# Fitting a nanobody to a RadC-like JAB domain

How can one binder satisfy a surface where charged groups lie beside greasy side chains? Covering hydrocarbon is usually favorable, but a charge taken out of water needs a polar partner in return. This site on a RadC-like JAB domain-containing protein from Eubacteriales poses both problems to a nanobody.

Target sequence: MQNEHELEVVNVRLVREPSLYSETPLNTPQAITELMADELSKYDREVMCVLNMKTNGQCINMNIASMGAINHTLISPREIFKSAILANASHVILLHNHRRKGMLTY

Starting nanobody: QVQLVESGGGLVQPRGSLRLSCAASGFTVSDALTSWYRQAPGKEREMVSTIMGSIPFPNYSDSVKGRFTISRDNAKNTVYLHMNSLKPEDTAVYYCNASRKGLNPWGQGTQVTVSS

This is the structural model for those sequences.
């Protein structure tokens, strides 16, 4: 039974995971997108990655948002933009596999 | 010859813990996206947790975040699901699935029952 006189107070933050590592530098969005496109092309299950970007084109971080549906096109804006808002990204690059290898940008 | 075998299920008390194992043979588990699914009686099979192949980045459904941890041991070719703070609603048959081009094997499942 919840107390009717109380309101939960929460914090919102990004949780860090182990960093993406590559022996080749990951200093451009193209290097990152190529590495991830190669990884995602191995799977028959749809996986969505969000690259959070600064105005100057540098990448802030990456969030992996699993959509799960290979033969569906339902994409949740909520899941795509959670990390972008928290990272104060100016824009995002979307990486997405499907029945055939593919990459999305906006 | 491709096979996944789940183990580690059983009967456990609420707030208890279990570790499920998914042993892979016939392919290298780090080449695939490995997921745990569960199916309770009368419900659809649902994704619980996923770990990517070359980049072992985990993902979790909202219902298990903070309580379950997925991990992988490449030397044993095995993926684990560490389940903590178990609740009666976690009662289900747990299935392992591996996804890569040309292969999408499923295990036979392992029963997890959480009861007082």
């Amino acid at each position: 039974m919840q107390n009717e006189h109380e309101l939960e107070v929460v914090n919102v933050r990004l949780v860090r995971e182990p960093s993406l590592y590559s022996e080749t530098p990951l200093n451009t969005p193209q290097a990152i997108t190529e590495l991830m496109a190669d990884e995602l092309s191995k799977y028959d299950r749809e996986v969505m990655c969000v690259l959070n970007m600064k105005t100057n084109g540098q990448c802030i971080n990456m969030n992996i948002a699993s959509m799960g549906a290979i033969n569906h096109t339902l994409i949740s804006p909520r899941e795509i933009f959670k990390s972008a808002i928290l990272a104060n990204a100016s824009h995002v690059i979307l990486l997405h596999n499907h029945r055939r290898k593919g990459m999305l940008t906006y | 010859q491709v096979q996944l075998v789940e183990s580690g299920g059983g009967l456990v008390q609420p707030r208890g813990s279990l570790r499920l194992s998914c042993a892979a043979s016939g392919f290298t588990v780090s080449d695939a996206l490995t997921s745990w699914y569960r199916q309770a009686p009368g419900k659809e099979r649902e994704m619980v947790s996923t770990i990517m192949g070359s980049i072992p980045f985990p993902n979790y459904s909202d219902s298990v975040k903070g309580r379950f941890t997925i991990s992988r041991d490449n030397a044993k070719n095995t993926v684990y699901l560490h389940m903590n703070s178990l609740k009666p609603e976690d009662t289900a048959v747990y299935y392992c699935n591996a996804s890569r081009k040309g292969l999408n094997p499923w295990g036979q499942g392992t029963q997890v029952t959480v009861s007082s």

Every structure and outcome here is predicted by a model, and none has been checked by experiment. Each mutant is built on and compared with the reference, the best design so far. Numbering is sequential along each chain, rather than by an antibody scheme, and residues are the nanobody's unless assigned to the target.

## CDR2 and the neighboring CDR1

In CDR2, Phe57 rests against target Glu17 and Ile64. What happens when p.Phe57Ile exchanges its ring for a branched chain?

Result: The modelled interface improves, and this mutant becomes the reference. Ile57 touches target Met36 and Ile64, while Met52 and Ile55 gain nonpolar contacts. A better hydrophobic fit seems to outweigh a lost hydrogen bond from Ser54 to target Glu39.

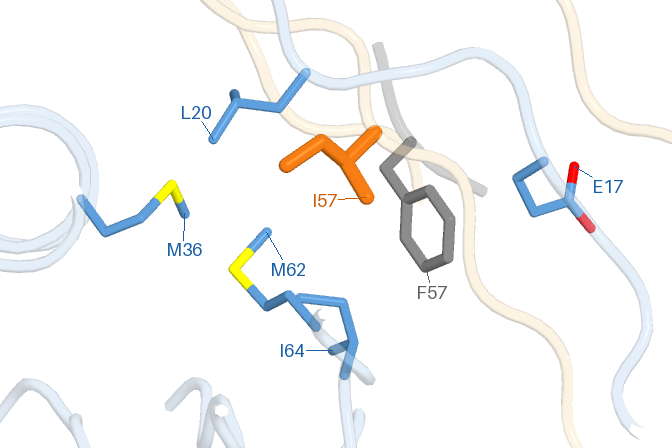
The p.Phe57Ile swap near target Glu17, Met36 and Ile64, with the old side chain gray, the new one orange and target residues blue. Here and below, any dashes link polar atoms that lie close in one sampled model; the description keeps to bonds found in a majority of the models.

Leu33 in CDR1 lies against target Tyr43, and Ile55 against target Leu20, Leu35 and Glu39. How do charges fare here, in p.Leu33Asp/p.Ile55Arg?

Result: The mutant comes out far behind in the prediction, with no reliable binding arrangement. Burying charge may be the cost, though neither swap can be blamed separately.

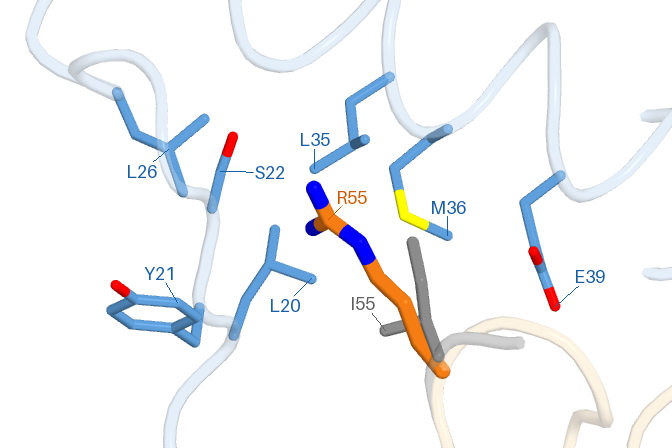
The p.Ile55Arg swap, overlaid on the earlier pose, near target Leu20, Leu35 and Glu39.

Ser54 hydrogen-bonds to target Lys42 and, through its backbone, to target Glu39. What does p.Ser54Pro do?

Result: The modelled interface deteriorates sharply, and the nanobody's placement becomes uncertain. Proline has neither a backbone NH nor a hydroxyl, so it probably forfeits both bonds.

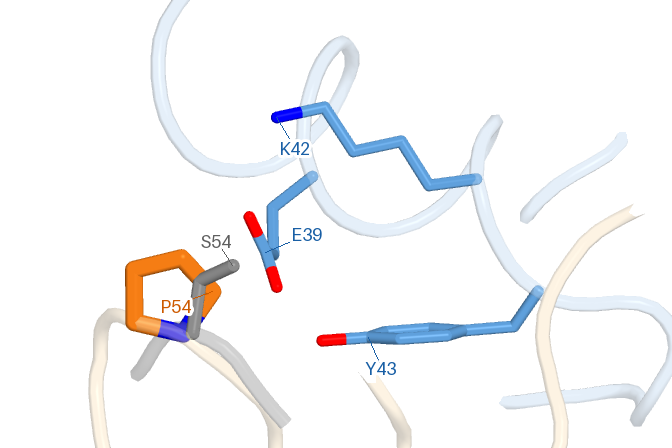
The p.Ser54Pro swap beside target Glu39, Lys42 and Tyr43.

## The target's arginine and the nearby strand

Asp31 in CDR1 grazes target Tyr43, and Asn97 in CDR3 hydrogen-bonds to target Arg45. What follows from p.Asp31Gly/p.Asn97Asp?

Result: This pair comes out behind in the prediction, although Asp97 forms a salt bridge with the arginine and Gly31 still skims the tyrosine. Stripping water from the carboxylate, or loosening CDR1 with glycine, may cost more than the bridge returns.

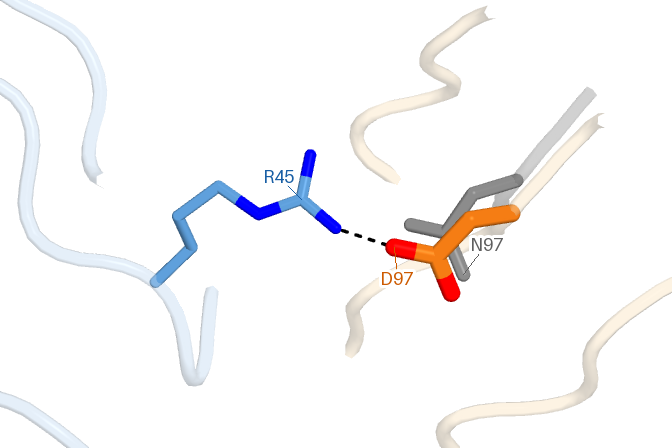
The p.Asn97Asp swap beside target Arg45.

Asn59 in CDR2 touches target Ile64 and Met67 and hydrogen-bonds to that isoleucine's backbone. How does this strand receive p.Asn59Phe?

Result: The mutant comes out ahead in the prediction and is carried forward. Phe59 gives up the hydrogen bond but spreads across target Ile64, Ser66 and Met67, suggesting that broad coverage is worth more here.

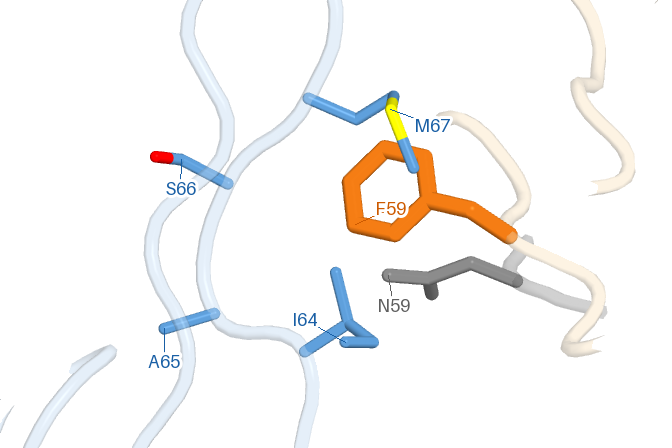
The p.Asn59Phe swap along target Ile64, Ser66 and Met67.

Leu33 now meets target Tyr43 and Arg45, while Phe59 covers the strand. What if both become beta-branched, in p.Leu33Ile/p.Phe59Val?

Result: The modelled interface deteriorates. Ile33 keeps its neighbors, but Val59 misses target Ser66, framework Tyr37 loses its bond to target Arg45, and Met52 leaves target Leu40. Either swap could be responsible.

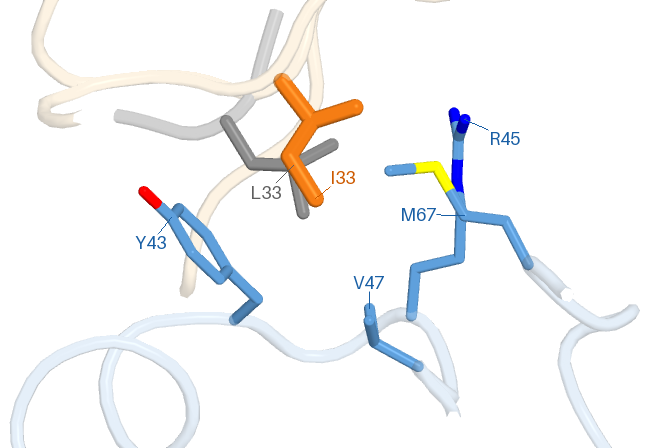
The p.Leu33Ile swap near target Tyr43 and Arg45.

## The target's helix and the loop beyond it

Gly53 in CDR2 makes a backbone hydrogen bond to target Tyr43. What comes of adding a side chain with p.Gly53Leu?

Result: The mutant falls far behind in the prediction. Leu53 contacts target Lys42 and Tyr43, and its backbone bond moves to target Glu39. Met52 loses target Leu40, and Lys101 its bond to target Ser41, so the bulk probably displaces its neighbors.

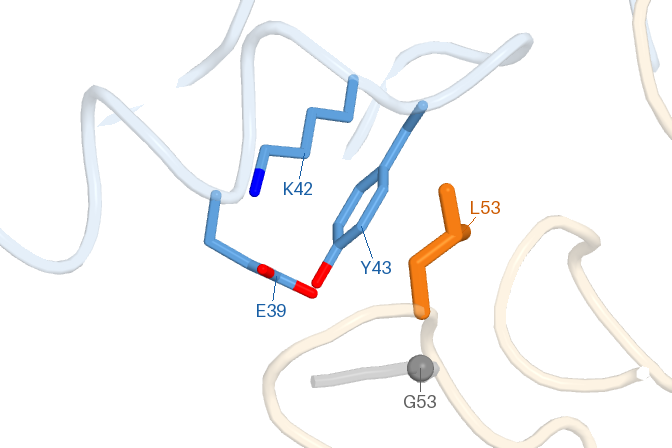
The p.Gly53Leu swap beside target Glu39, Lys42 and Tyr43.

Return to Leu33, against target Tyr43 and Arg45. What does p.Leu33Ile do alone?

Result: The modelled interface deteriorates greatly, leaving no dependable placement. Branching close to the backbone may fit poorly, but the contacts do not explain why the same swap did less harm alongside Val59.

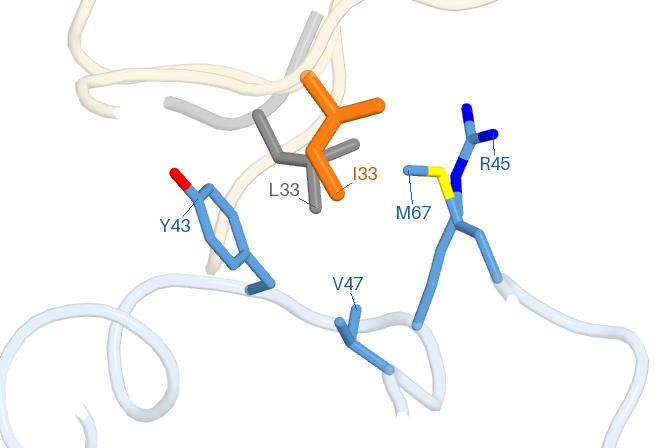
The p.Leu33Ile swap among target Tyr43, Arg45, Val47 and Met67.

Ser35 in CDR1 hydrogen-bonds to target Arg45, and Ser54 to target Glu39 and Lys42. How do the longer polar groups of p.Ser35Glu/p.Ser54Asn compare?

Result: They come out far behind in the prediction. Glu35 makes a salt bridge with the arginine, while Asn54 bonds to the glutamate but loses the lysine. One or both positions may need a small residue.

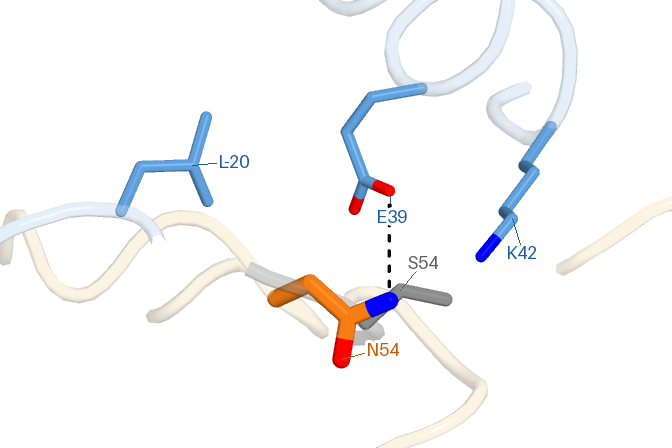
The p.Ser54Asn swap near target Leu20, Glu39 and Lys42.

Suppose a ring replaces Leu33 beside target Tyr43 and Arg45. Where does p.Leu33Phe land?

Result: Far behind in the prediction, without a trustworthy complex. Since isoleucine and phenylalanine are both hydrophobic, leucine's particular shape seems to matter.

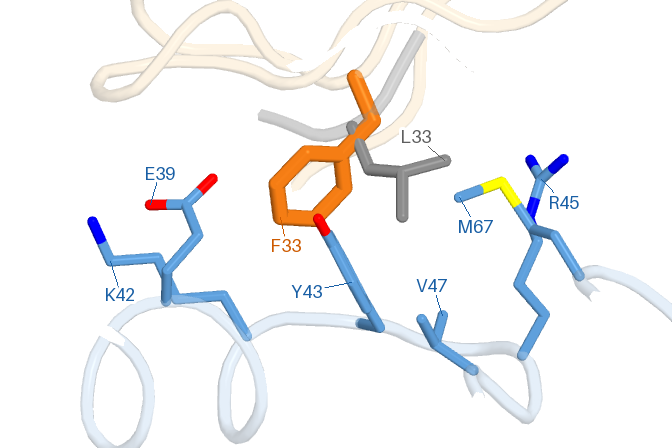
The p.Leu33Phe swap among target Tyr43, Arg45 and Val47.

Asn97 offers its amide to target Arg45. What if p.Asn97Gln lengthens it by one carbon?

Result: The prediction is essentially level, and the reference stays. Gln97 only brushes the arginine and Lys101 loses its bond to target Ser41, but a new bond from Asn104 to target Asp44 may compensate.

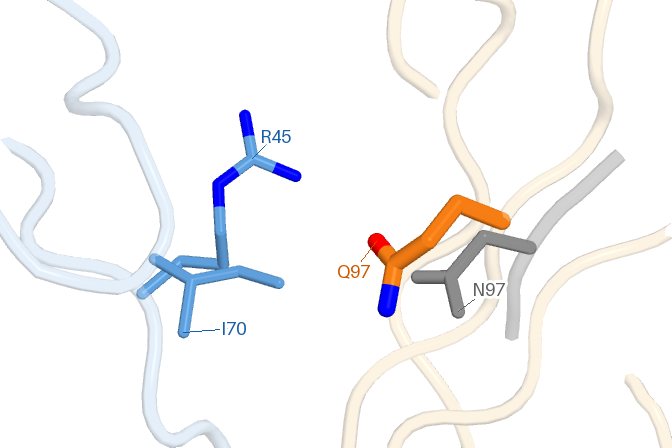
The p.Asn97Gln swap near target Arg45 and Ile70.

## The CDR2 tip and its surroundings

Asp31 now has no lasting contact, while Ile55 touches target Leu20, Leu35 and Glu39, with a backbone bond to the last. What do you expect of p.Asp31Ile/p.Ile55Tyr?

Result: The modelled interface improves, and both swaps join the reference. Tyr55 keeps those neighbors without the backbone bond, and Ile31 just reaches target Tyr43. Tyrosine may suit this partly polar patch, though the pair cannot settle the credit.

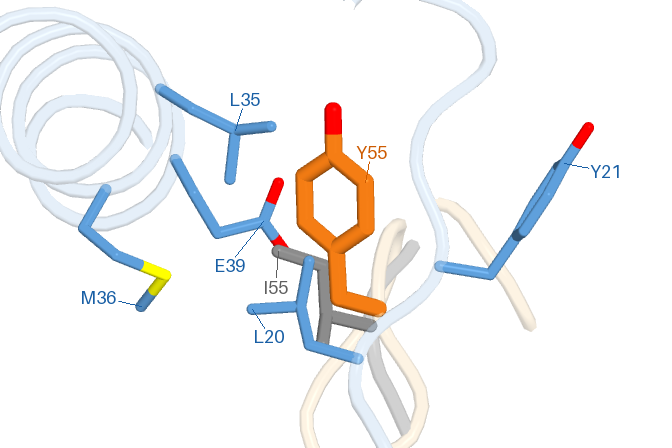
The p.Ile55Tyr swap near target Leu20, Leu35 and Glu39.

Pro56 in CDR2 has no consistent partner on the target. What is the effect of p.Pro56Ala?

Result: It comes out ahead in the prediction and is kept. Ala56 also lacks a partner, but Met52 gains target Val47 and Ile57 gains target Met62, while Gly53 loses its bond to target Tyr43. Removing proline's constraint may let the loop settle more snugly.

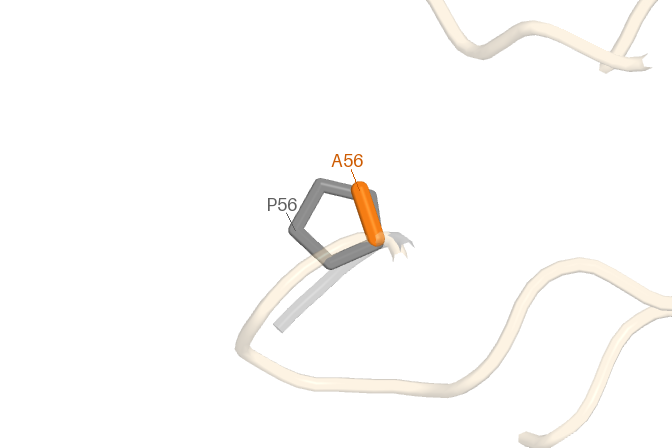
The p.Pro56Ala swap, with no target residue near enough to draw.

Pro58 in CDR2 leans on target Glu17, and Leu103 in CDR3 makes no stable contact. How does p.Pro58Ile/p.Leu103Met fare?

Result: The modelled interface holds about even, so neither swap is kept. Ile58 shifts to target Pro18 and Arg100 meets target Lys42, perhaps offsetting contacts lost by Thr50, Met52 and Ser54.

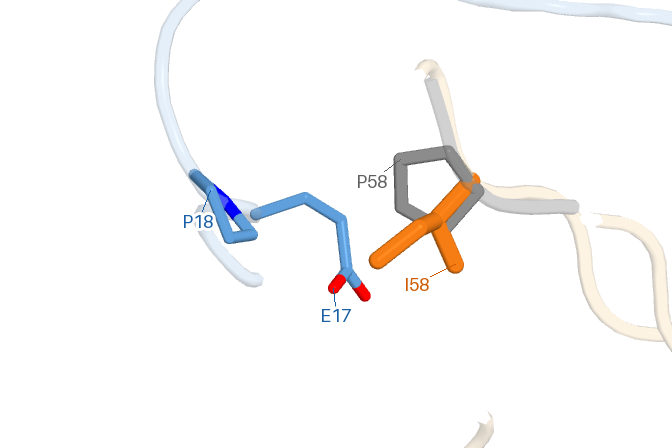
The p.Pro58Ile swap beside target Glu17 and Pro18.

Tyr55 covers target Leu20, Leu35 and Glu39. In CDR3, Lys101 bonds to the backbone of target Ser41 and Lys42 and lies along target Lys42 and Tyr43. What about p.Tyr55Val/p.Lys101Leu?

Result: The modelled interface deteriorates severely. Val55 falls short of target Leu35. Leu101 keeps the backbone-to-backbone bond and touches target Tyr43 and Asp44, but loses the bond to target Ser41. Shorter reach, the missing amine or both could explain it.

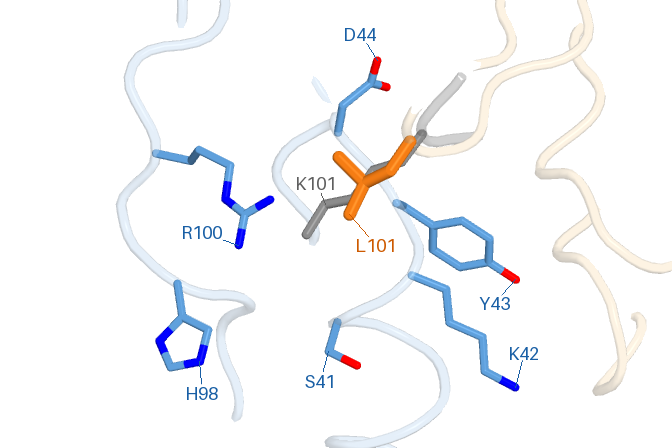
The p.Lys101Leu swap near target Ser41, Lys42, Tyr43 and Asp44.

## From the strand across the interface

Phe59 spans target Ile64, Ser66 and Met67. How does an aliphatic chain compare, in p.Phe59Leu?

Result: Leucine comes out behind in the prediction. Like valine, it misses target Ser66. Ile57 also loses target Met62 and Ile64, and Thr50 its bond to target Arg45, so the ring may both cover the strand and steady its neighbors.

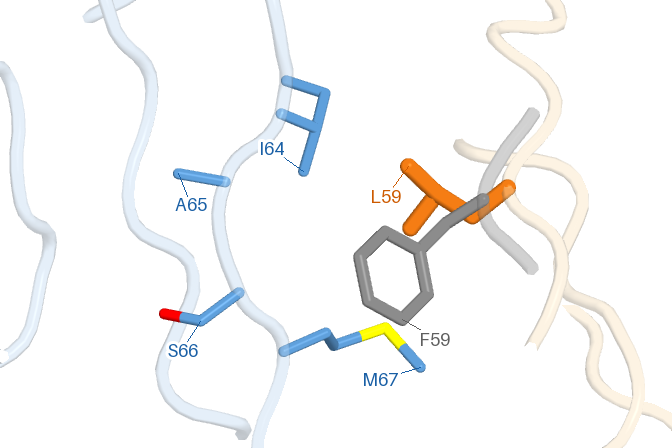
The p.Phe59Leu swap along target Ile64, Ser66 and Met67.

Pro58 still touches target Glu17, and Gly102 in CDR3 has no regular partner. What does p.Pro58Ile/p.Gly102Ser bring?

Result: The prediction hardly moves, and the reference stands. Ile58 again finds target Pro18, Ser99 bonds to the backbone of target Asp44, and Arg100 nears the like charge of target Lys42. With Thr50, Met52 and Ser54 again losing contacts, gains and losses appear to cancel.

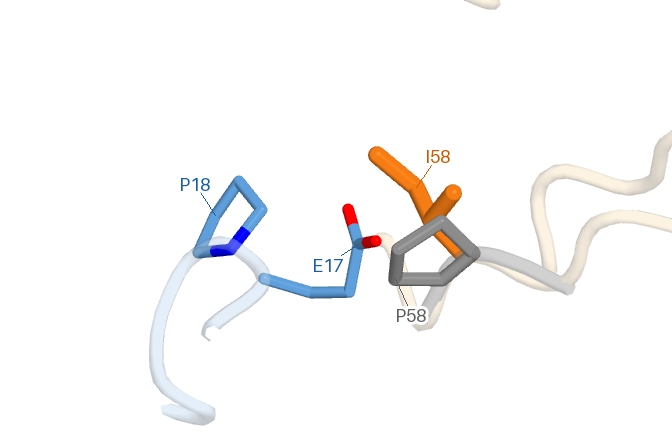
The p.Pro58Ile swap with target Glu17 and Pro18.

Leu33 sits against target Tyr43 and Arg45, and Phe59 against the strand. What if both turn polar, in p.Leu33Arg/p.Phe59Thr?

Result: The mutant drops far behind in the prediction and cannot be placed with confidence. Both hydrophobic side chains are gone, and target Arg45 may repel Arg33.

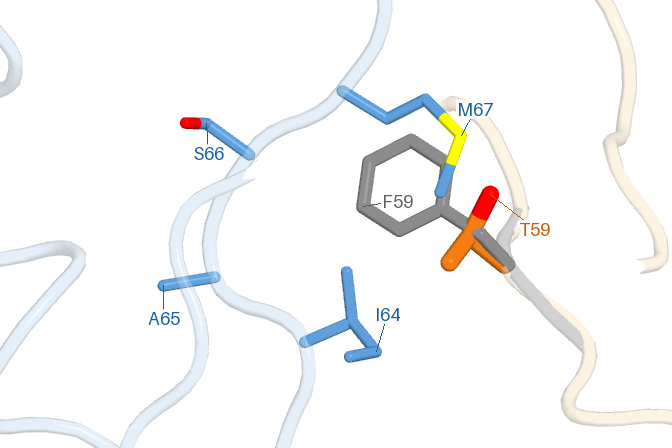
The p.Phe59Thr swap, overlaid on the earlier pose, near target Ile64, Ser66 and Met67.

Tyr55 contacts target Leu20, Leu35 and Glu39. What happens when p.Tyr55Ile restores the original residue?

Result: The modelled interface deteriorates. Ile55 trades target Leu35 for Met36, and Gly53 regains its bond to target Tyr43. This lone swap supports a contribution from tyrosine itself, plausibly through its broader face.

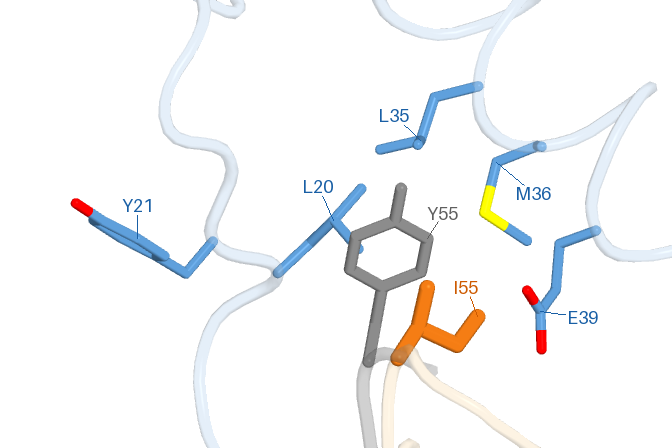
The p.Tyr55Ile swap near target Leu20, Leu35, Met36 and Glu39.

## The whole interface

The best design carries p.Asp31Ile/p.Ile55Tyr/p.Pro56Ala/p.Phe57Ile/p.Asn59Phe. It comes out far ahead of the start in the prediction, with a confidently modelled interface.

Final nanobody: QVQLVESGGGLVQPRGSLRLSCAASGFTVSIALTSWYRQAPGKEREMVSTIMGSYAIPFYSDSVKGRFTISRDNAKNTVYLHMNSLKPEDTAVYYCNASRKGLNPWGQGTQVTVSS

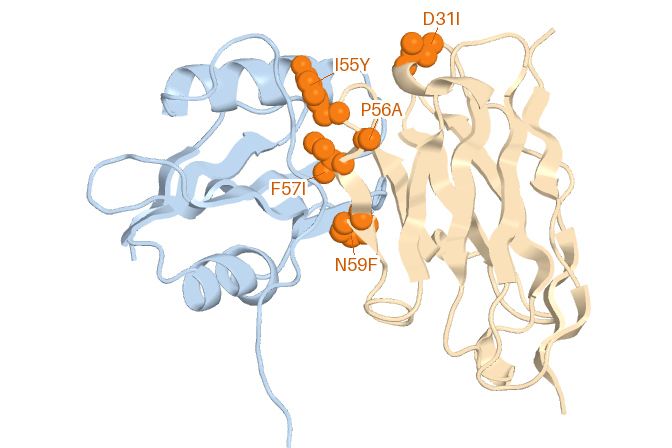
The final complex, with the target pale blue, the nanobody pale orange and side chains changed from the start as orange spheres.

What, then, does this target want? The predictions favor a largely hydrophobic CDR2: tyrosine at 55 against the helix, aliphatic Met52 and Ile57 between helix and strands, and phenylalanine at 59 across target Ile64, Ser66 and Met67. They prefer alanine to proline at 56, seem tolerant at 58, and leave the value of Ile31 unresolved.

Around the target's charged loop, they favor keeping Leu33, glycine at 53 and the existing polar contacts. Neutral Ser35, Tyr37, Thr50 and Asn97 hydrogen-bond to target Arg45, Ser54 links target Glu39 and Lys42, and Lys101 holds the nearby target backbone. The predictions argue against reshaping position 33, adding bulk at 53, placing proline at 54 or shrinking the rings at 55 and 59. Acidic partners for target Arg45 also deserve caution, since both mutants that made this salt bridge came out behind, though each carried a second swap.